# Shaping a Nanobody Interface with ClpS

A phenylalanine projects from a helix of ClpS, the ATP-dependent Clp protease adapter protein from Mesorhizobium. The site around it includes a second phenylalanine, a methionine, a valine, several alanines and a few charged residues.

Target sequence: MPPETVTKPRVKVKPKTERPKLHKVILVNDDFTPREFVVMVLRAEFRLTDDQAYRVMITAHQKGVCVVSVYPKDVAETKATRATDAGKAAGFPLMFTTEPET

Starting nanobody: QVQLVESGGGLVQPGGSLRLSCAASGFTFPILSMGWYRQAPGKQRELVARFISEDITMYADSVKGRFTISGDNAKNTVYLQMNSLKPEDTAVYYCNARSRISGSSYEAYDYWGQGTQVTVSS

Predicted structure:
Amino acid sequence: MPPETVTKPRVKVKPKTERPKLHKVILVNDDFTPREFVVMVLRAEFRLTDDQAYRVMITAHQKGVCVVSVYPKDVAETKATRATDAGKAAGFPLMFTTEPET
Amino acid sequence: QVQLVESGGGLVQPGGSLRLSCAASGFTFPILSMGWYRQAPGKQRELVARFISEDITMYADSVKGRFTISGDNAKNTVYLQMNSLKPEDTAVYYCNARSRISGSSYEAYDYWGQGTQVTVSS
Repeated sequence: MPPETVTKPRVKVKPKTERPKLHKVILVNDDFTPREFVVMVLRAEFRLTDDQAYRVMITAHQKGVCVVSVYPKDVAETKATRATDAGKAAGFPLMFTTEPET
Repeated sequence: QVQLVESGGGLVQPGGSLRLSCAASGFTFPILSMGWYRQAPGKQRELVARFISEDITMYADSVKGRFTISGDNAKNTVYLQMNSLKPEDTAVYYCNARSRISGSSYEAYDYWGQGTQVTVSS
């Protein structure tokens, strides 16, 4: 004999919004973008302090790249694109990329 | 048709001030930045100032502290406030707009105005 009827109500639930995965924004070093301009973009787009922006710029110079900050994927991609476009607007090859944090 | 219309040039005494304006129209793709270049007789054209955003501007060393660039992105307009003018600032000032070539291109192209004369003389 089958068990008694299950009376659980059928609830229409929209699919759970996937939690955004965090992504790094990475400054890529180049030999042509002036240091002052790199610092200016880091402050403007990523709201770094002067000290933070300088350290990121120097690290990228020394190591080839530096992580700038971490955001949800769509925010990281938008900020990296805007920061790269600021370089293009000034005529520099400034480049920011993204990658998953983990 | 792309147009860059400069205004505000003229003759001024040393120590005086002028304000240049440039309005851009006819662009199909977004303007990335606008700026001012100048060329004195017998010299190469040089960057004076460039406006990318409220937080990102560029200046030639020779004008830092005396000139201020500002923009109104809603109107595609850039302004150059020139204070403490010197005879060395005498030149034709050209508006520049840097814009994308296509909607998906990362390459940019420079567009130029016809220029406005600034003369600083006693």

Numbering runs sequentially along each chain, not by an antibody scheme, and CDR1, CDR2 and CDR3 are the nanobody's binding loops. Every structure and binding effect here is predicted by computer, and none is measured at the bench.

All edits are to the binder. Each mutant is made from and compared with the incumbent, the best design so far, which at first is the starting nanobody.

## 1. L32I and R50L

Problem: L32 in CDR1 rests against target K88 and A89, while R50 in CDR2 grazes target A89 and A90. What follows from L32I with R50L?

Solution: The pair is predicted to be strongly deleterious. The mutant has no reliable placement on the target. Altered branching at 32 or the lost charge at 50 could be responsible.

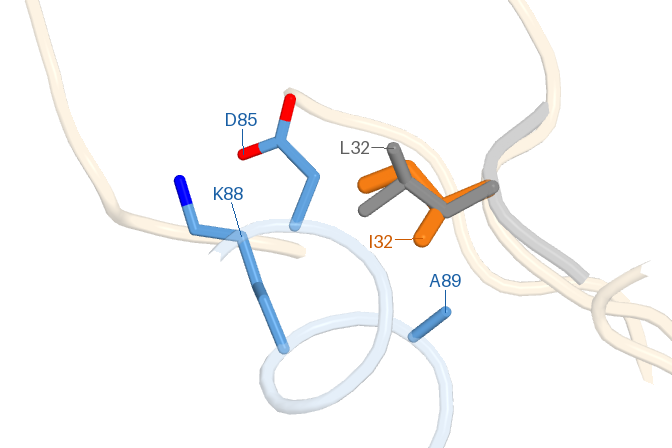
L32I is overlaid on the incumbent's pose, with the old side chain gray, the new one orange, and target D85, K88 and A89 blue. Only one of the repeated predictions is pictured each time, with dashes for its possible hydrogen bonds; the text goes by what most predictions agree on, which may be fewer bonds.

## 2. I52V and T57G

Problem: In CDR2, I52 lies against target F37, A89 and A90, and T57 brushes target M40. How do I52V and T57G fare together?

Solution: A strongly deleterious effect is predicted, and the bound arrangement becomes uncertain. Valine may underfill the nonpolar space that isoleucine occupies, or glycine may loosen the loop.

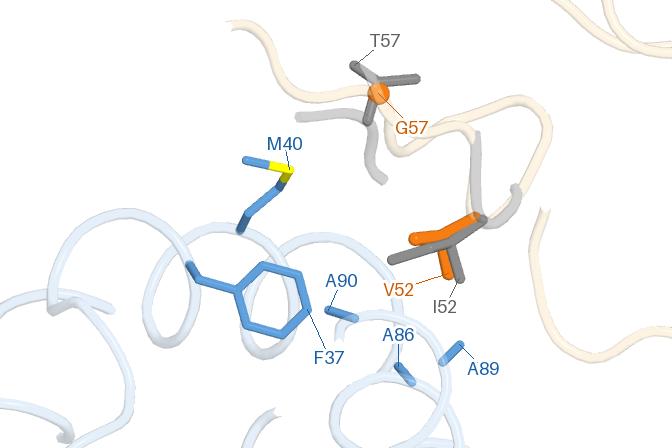
I52V and T57G are overlaid on the incumbent's pose near target F37, M40, A89 and A90.

## 3. R50L and E107Q

Problem: Binder R50 skims target A89 and A90, and E107 in CDR3 just reaches target K88. What happens when R50L and E107Q remove both charges?

Solution: This mutant is predicted to be strongly deleterious, with no dependable docking. It shares R50L with mutant 1, which casts suspicion on that edit without isolating it.

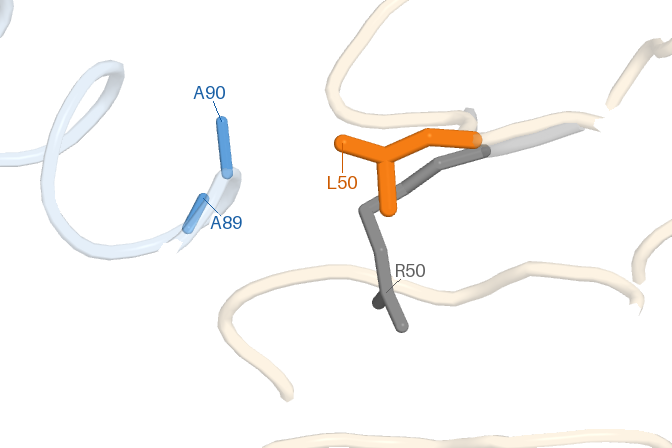
R50L is superimposed on the incumbent's pose beside target A89 and A90.

## 4. D55I and M58T

Problem: In CDR2, D55 touches target A44 and forms a salt bridge with target R47, while M58 meets target F37, A90 and F92. What do D55I and M58T do?

Solution: Together they are predicted to be highly deleterious. No trustworthy complex emerges. Isoleucine cannot form the salt bridge, and threonine offers the aromatic rings less nonpolar surface, so either edit could contribute.

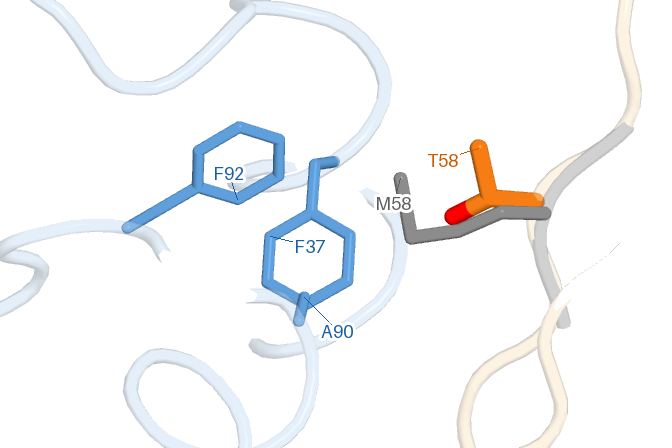
M58T is laid over the incumbent's pose among target F37, A90 and F92.

## 5. S33V

Problem: S33 in CDR1 sits against target A89 and hydrogen-bonds to its backbone. What is the effect of S33V?

Solution: The edit is predicted to be strongly deleterious, leaving the binder's position unresolved. Valine has no hydroxyl for the hydrogen bond, and its branch probably crowds the target backbone.

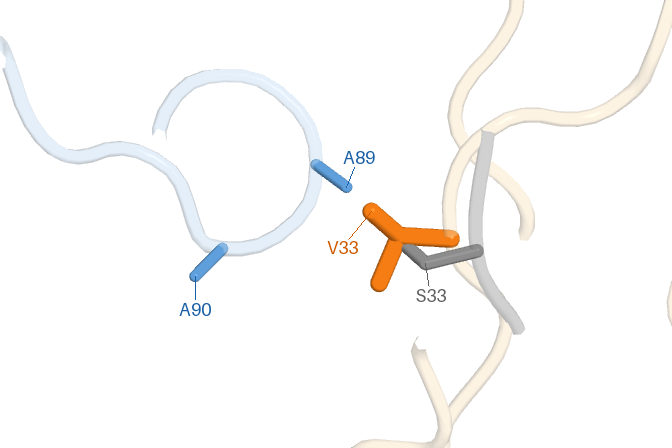
S33V is overlaid on the incumbent's pose next to target A89 and A90.

## 6. I52M and D55G

Problem: Binder I52 contacts target F37, A89 and A90, and binder D55 engages target A44 and R47. How does a mutant with I52M and D55G compare?

Solution: The prediction is strongly deleterious, and the model cannot place the mutant with confidence. Flexible methionine may fit less snugly than isoleucine, while glycine gives up the charge that pairs with target R47.

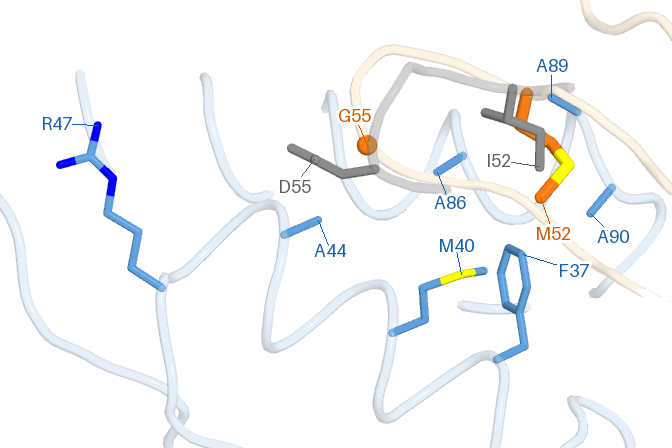
I52M and D55G appear with target residues including F37, A44, R47, A89 and A90.

## 7. T57Y

Problem: Binder T57 makes only glancing contact with target M40. What does the aromatic ring of T57Y change?

Solution: T57Y is predicted to be beneficial, and this mutant becomes the incumbent. Y57 still only brushes target M40, so the contacts do not explain the gain.

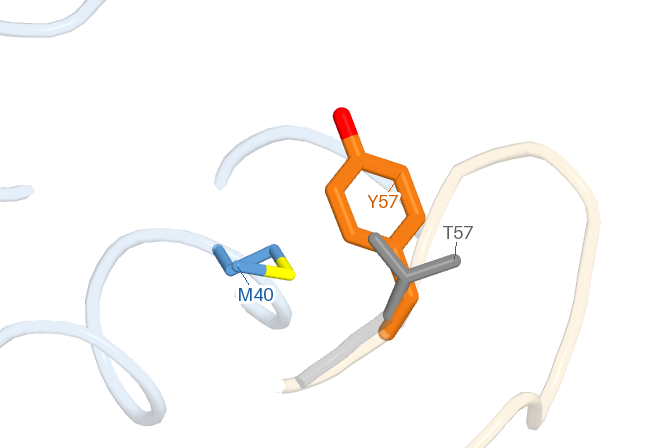
T57Y is shown beside target M40.

## 8. S33R

Problem: Binder S33 hydrogen-bonds to the backbone of target A89. How does S33R, which supplies a long, charged hydrogen-bond donor, perform?

Solution: Arginine here is predicted to be severely deleterious. No clear binding mode remains, probably because so long a side chain cannot fit where serine approaches the backbone.

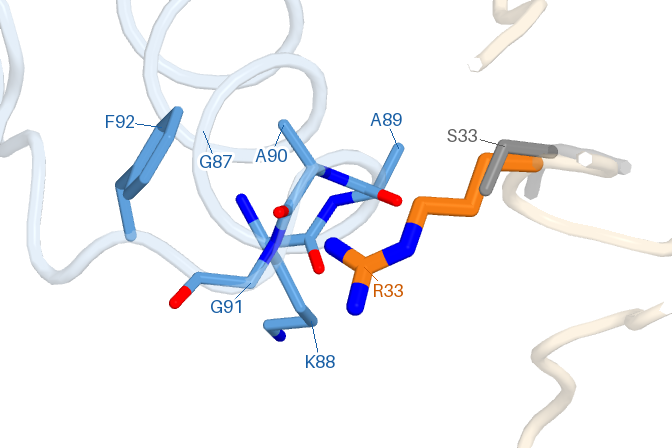
S33R is superimposed on the incumbent's pose against target residues G87 through F92.

## 9. R50H and S105R

Problem: Binder R50 lightly contacts target A89 and A90, and S105 in CDR3 grazes target K88. What comes of R50H with S105R?

Solution: The combination is predicted to be strongly deleterious and yields no reliable complex. Histidine may fail to replace arginine's reach and charge, or the new R105 may repel target K88.

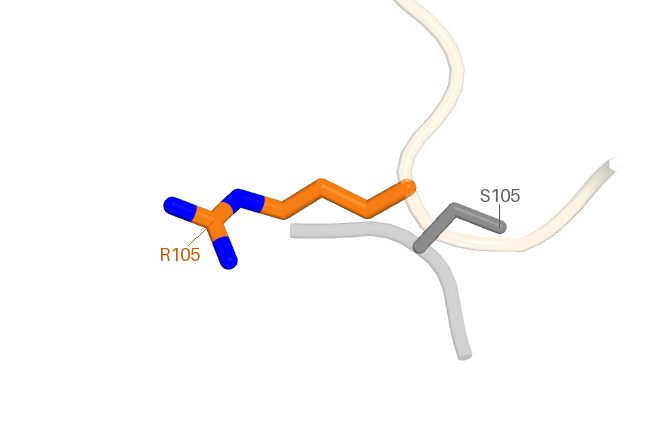
S105R is overlaid on the incumbent's pose, with no target residue near enough to draw.

## 10. L32R and R50E

Problem: Binder L32 leans on target K88 and A89, and binder R50 skims target A89 and A90. What if L32R adds a charge while R50E reverses one?

Solution: A highly deleterious result is predicted, with the docking left in doubt. R32 could be repelled by target K88. Alternatively, binder R50 may matter more than its faint contacts suggest, perhaps by supporting the nanobody's own structure.

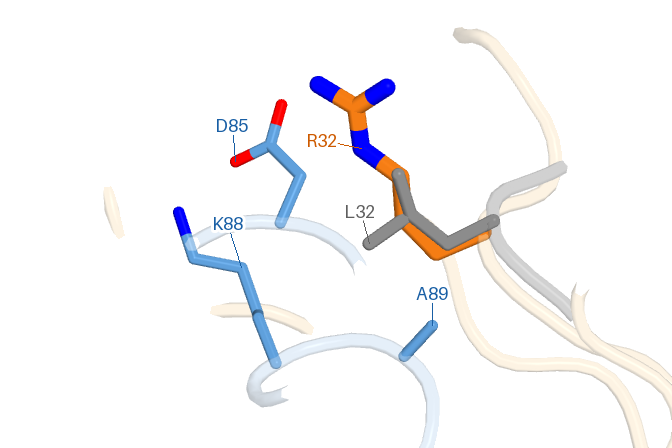
L32R is laid over the incumbent's pose near target D85, K88 and A89.

## 11. L32M and M58I

Problem: Binder L32 touches target K88 and A89, and binder M58 lies against target F37, A90 and F92. Where do L32M and M58I lead?

Solution: The pair is predicted to be strongly beneficial, and both edits join T57Y in the incumbent. Each new side chain keeps its predecessor's target partners. A better nonpolar fit is plausible, with methionine adapting to the helix surface or the stiffer isoleucine settling against the rings, but neither edit can be credited alone.

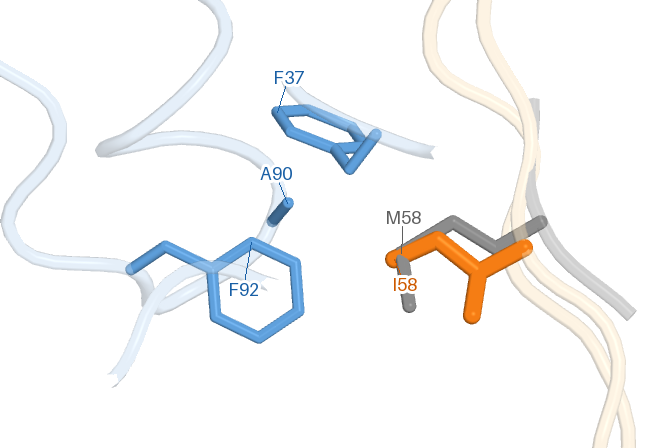
M58I is shown with target F37, A90 and F92.

## 12. Y106D

Problem: Y106 in CDR3 hydrogen-bonds through its backbone to target K88. What is the effect of Y106D?

Solution: The edit is predicted to be neutral, so the incumbent stays. D106 keeps the hydrogen bond and adds a salt bridge with target K88, while binder I58 loses contact with target A90. These changes may cancel, and exposed salt bridges often add little because water competes for both charges.

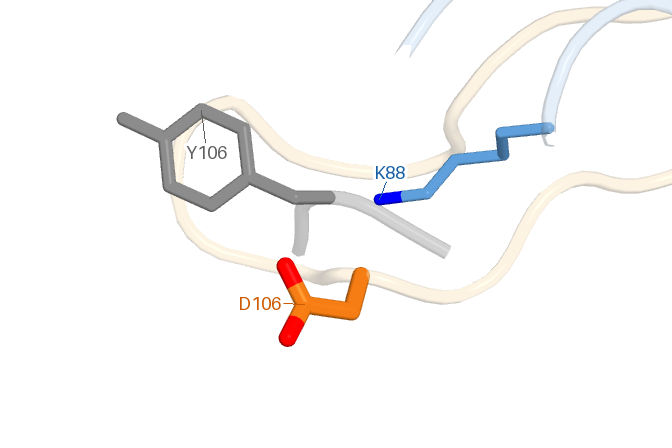
Y106D appears next to target K88.

## 13. Y106D and A108V

Problem: In CDR3, the backbone of Y106 hydrogen-bonds to target K88, which A108 now only grazes. How does Y106D fare alongside A108V?

Solution: This mutant is predicted to be beneficial, and both edits are carried forward. D106 forms the salt bridge with target K88 without the backbone hydrogen bond, V108 only brushes that lysine, and binder Y57 loses contact with target M40. Comparison with mutant 12 points to A108V, at least when D106 is present. The contacts do not show why, though valine might steady the loop.

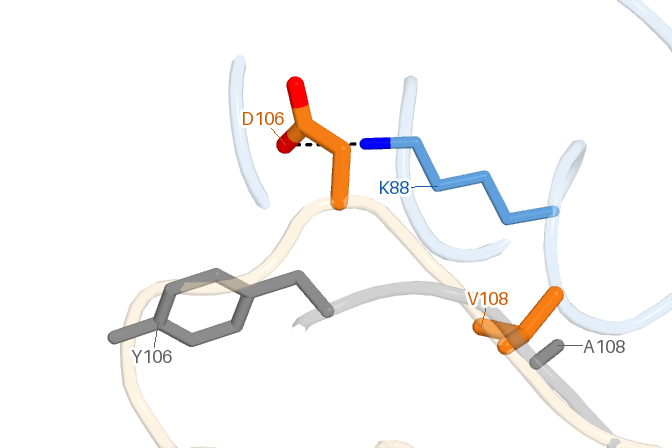
Y106D and A108V are shown with target K88.

## 14. S33N

Problem: Binder S33 still touches target A89 and hydrogen-bonds to its backbone. What happens with S33N, another uncharged polar residue?

Solution: Asparagine is predicted to be strongly deleterious, and the mutant finds no convincing position. Taken with valine and arginine, this suggests that position 33 needs both serine's small size and its hydroxyl.

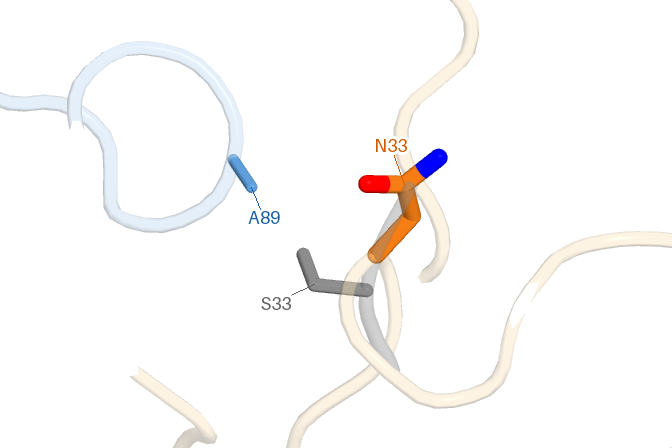
S33N is overlaid on the incumbent's pose beside target A89.

## 15. I58S

Problem: Binder I58 nestles against target F37, A90 and F92. What does I58S do?

Solution: The edit is predicted to be deleterious. S58 makes no lasting target contact, although binder R50 now rests on target A90 and binder Y57 on target M40. These gains apparently cannot replace nonpolar coverage of the two rings.

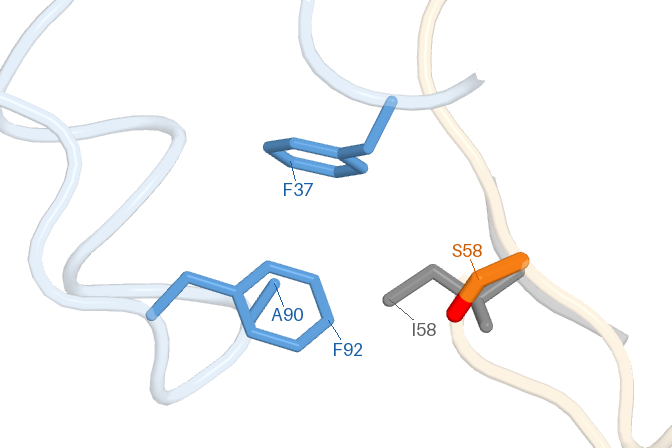
I58S is shown near target F37, A90 and F92.

## 16. I56G

Problem: I56 in CDR2 sits among target F37, M40, V41 and A44. How does I56G compare with the incumbent?

Solution: A strongly deleterious effect is predicted, with no dependable bound structure. Removing the side chain probably uncovers this hydrophobic helix face, and glycine may also make CDR2 more mobile.

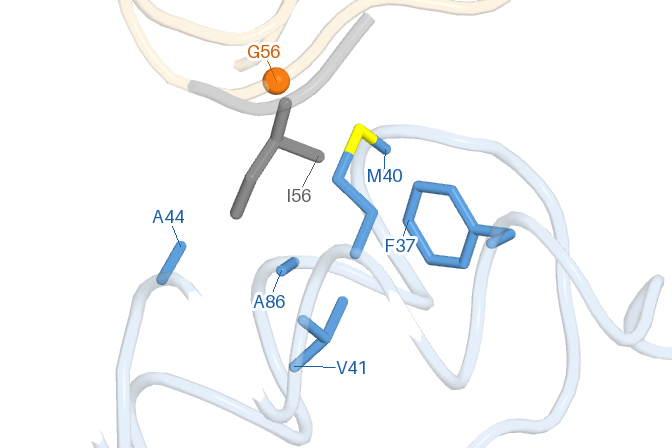
I56G is superimposed on the incumbent's pose with target F37, M40, V41, A44 and A86.

## 17. I58F

Problem: Binder I58 contacts target A90 and the rings of F37 and F92. What results when I58F brings a ring of its own?

Solution: Phenylalanine is predicted to be deleterious. F58 keeps target F92 but trades F37 and A90 for P34, and binder R98 loses its hydrogen bond to the backbone of target A90. The ring seems too bulky for the space isoleucine fills.

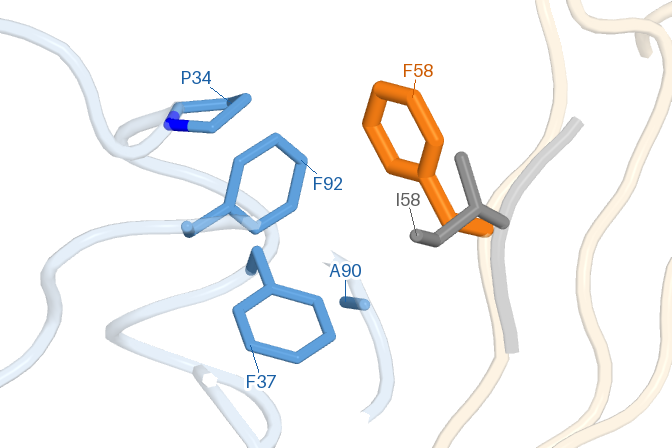
I58F appears with target P34, F37, A90 and F92.

## What ClpS wants from a binder

The best design is mutant 13, which carries L32M, T57Y, M58I, Y106D and A108V. Relative to the start, these edits together are predicted to be strongly beneficial, and the interface is modelled with confidence.

Final sequence: QVQLVESGGGLVQPGGSLRLSCAASGFTFPIMSMGWYRQAPGKQRELVARFISEDIYIYADSVKGRFTISGDNAKNTVYLQMNSLKPEDTAVYYCNARSRISGSSDEVYDYWGQGTQVTVSS

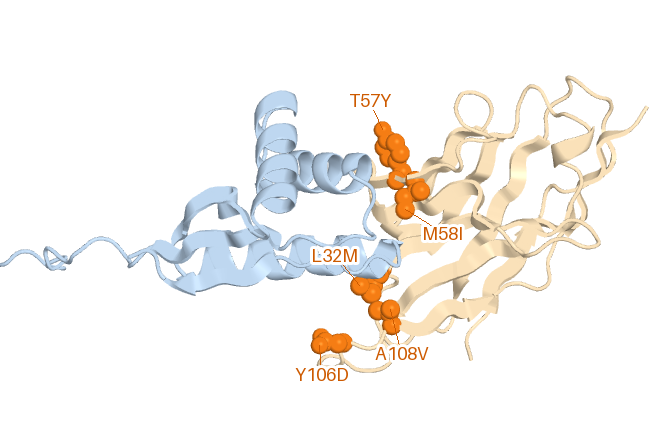
The whole final complex shows the target in pale blue, the binder in pale orange, and side chains that differ from the start as orange spheres.

The predictions favor a cluster of medium-sized aliphatic side chains around target F37. Binder I52, I56 and I58 all touch that ring, and between them also cover target M40, V41, A44, A89, A90 and F92. Glycine at 56 is strongly disfavored, and both serine and phenylalanine fall short at 58.

They also favor hydrogen bonds to the target backbone, from binder S33 to A89 and from binder R98 to A89 and A90. Position 33 is best left as serine, since valine, arginine and asparagine are each predicted to be strongly deleterious. Beside it, binder M32 ends up against target D85 and A89.

Complementary charges complete the modelled interface, with binder K64, R100 and D106 pairing with target E36, D85 and K88, respectively, although R100 also lies near the like charge of K88. The first two pairs are untested, and D106 is part of a predicted gain only alongside V108.

Finally, the predictions counsel caution in replacing binder R50, I52 or D55, though each is only ever edited along with another residue. They favor keeping Y57 and V108, whose benefit is not evident from their contacts with the target.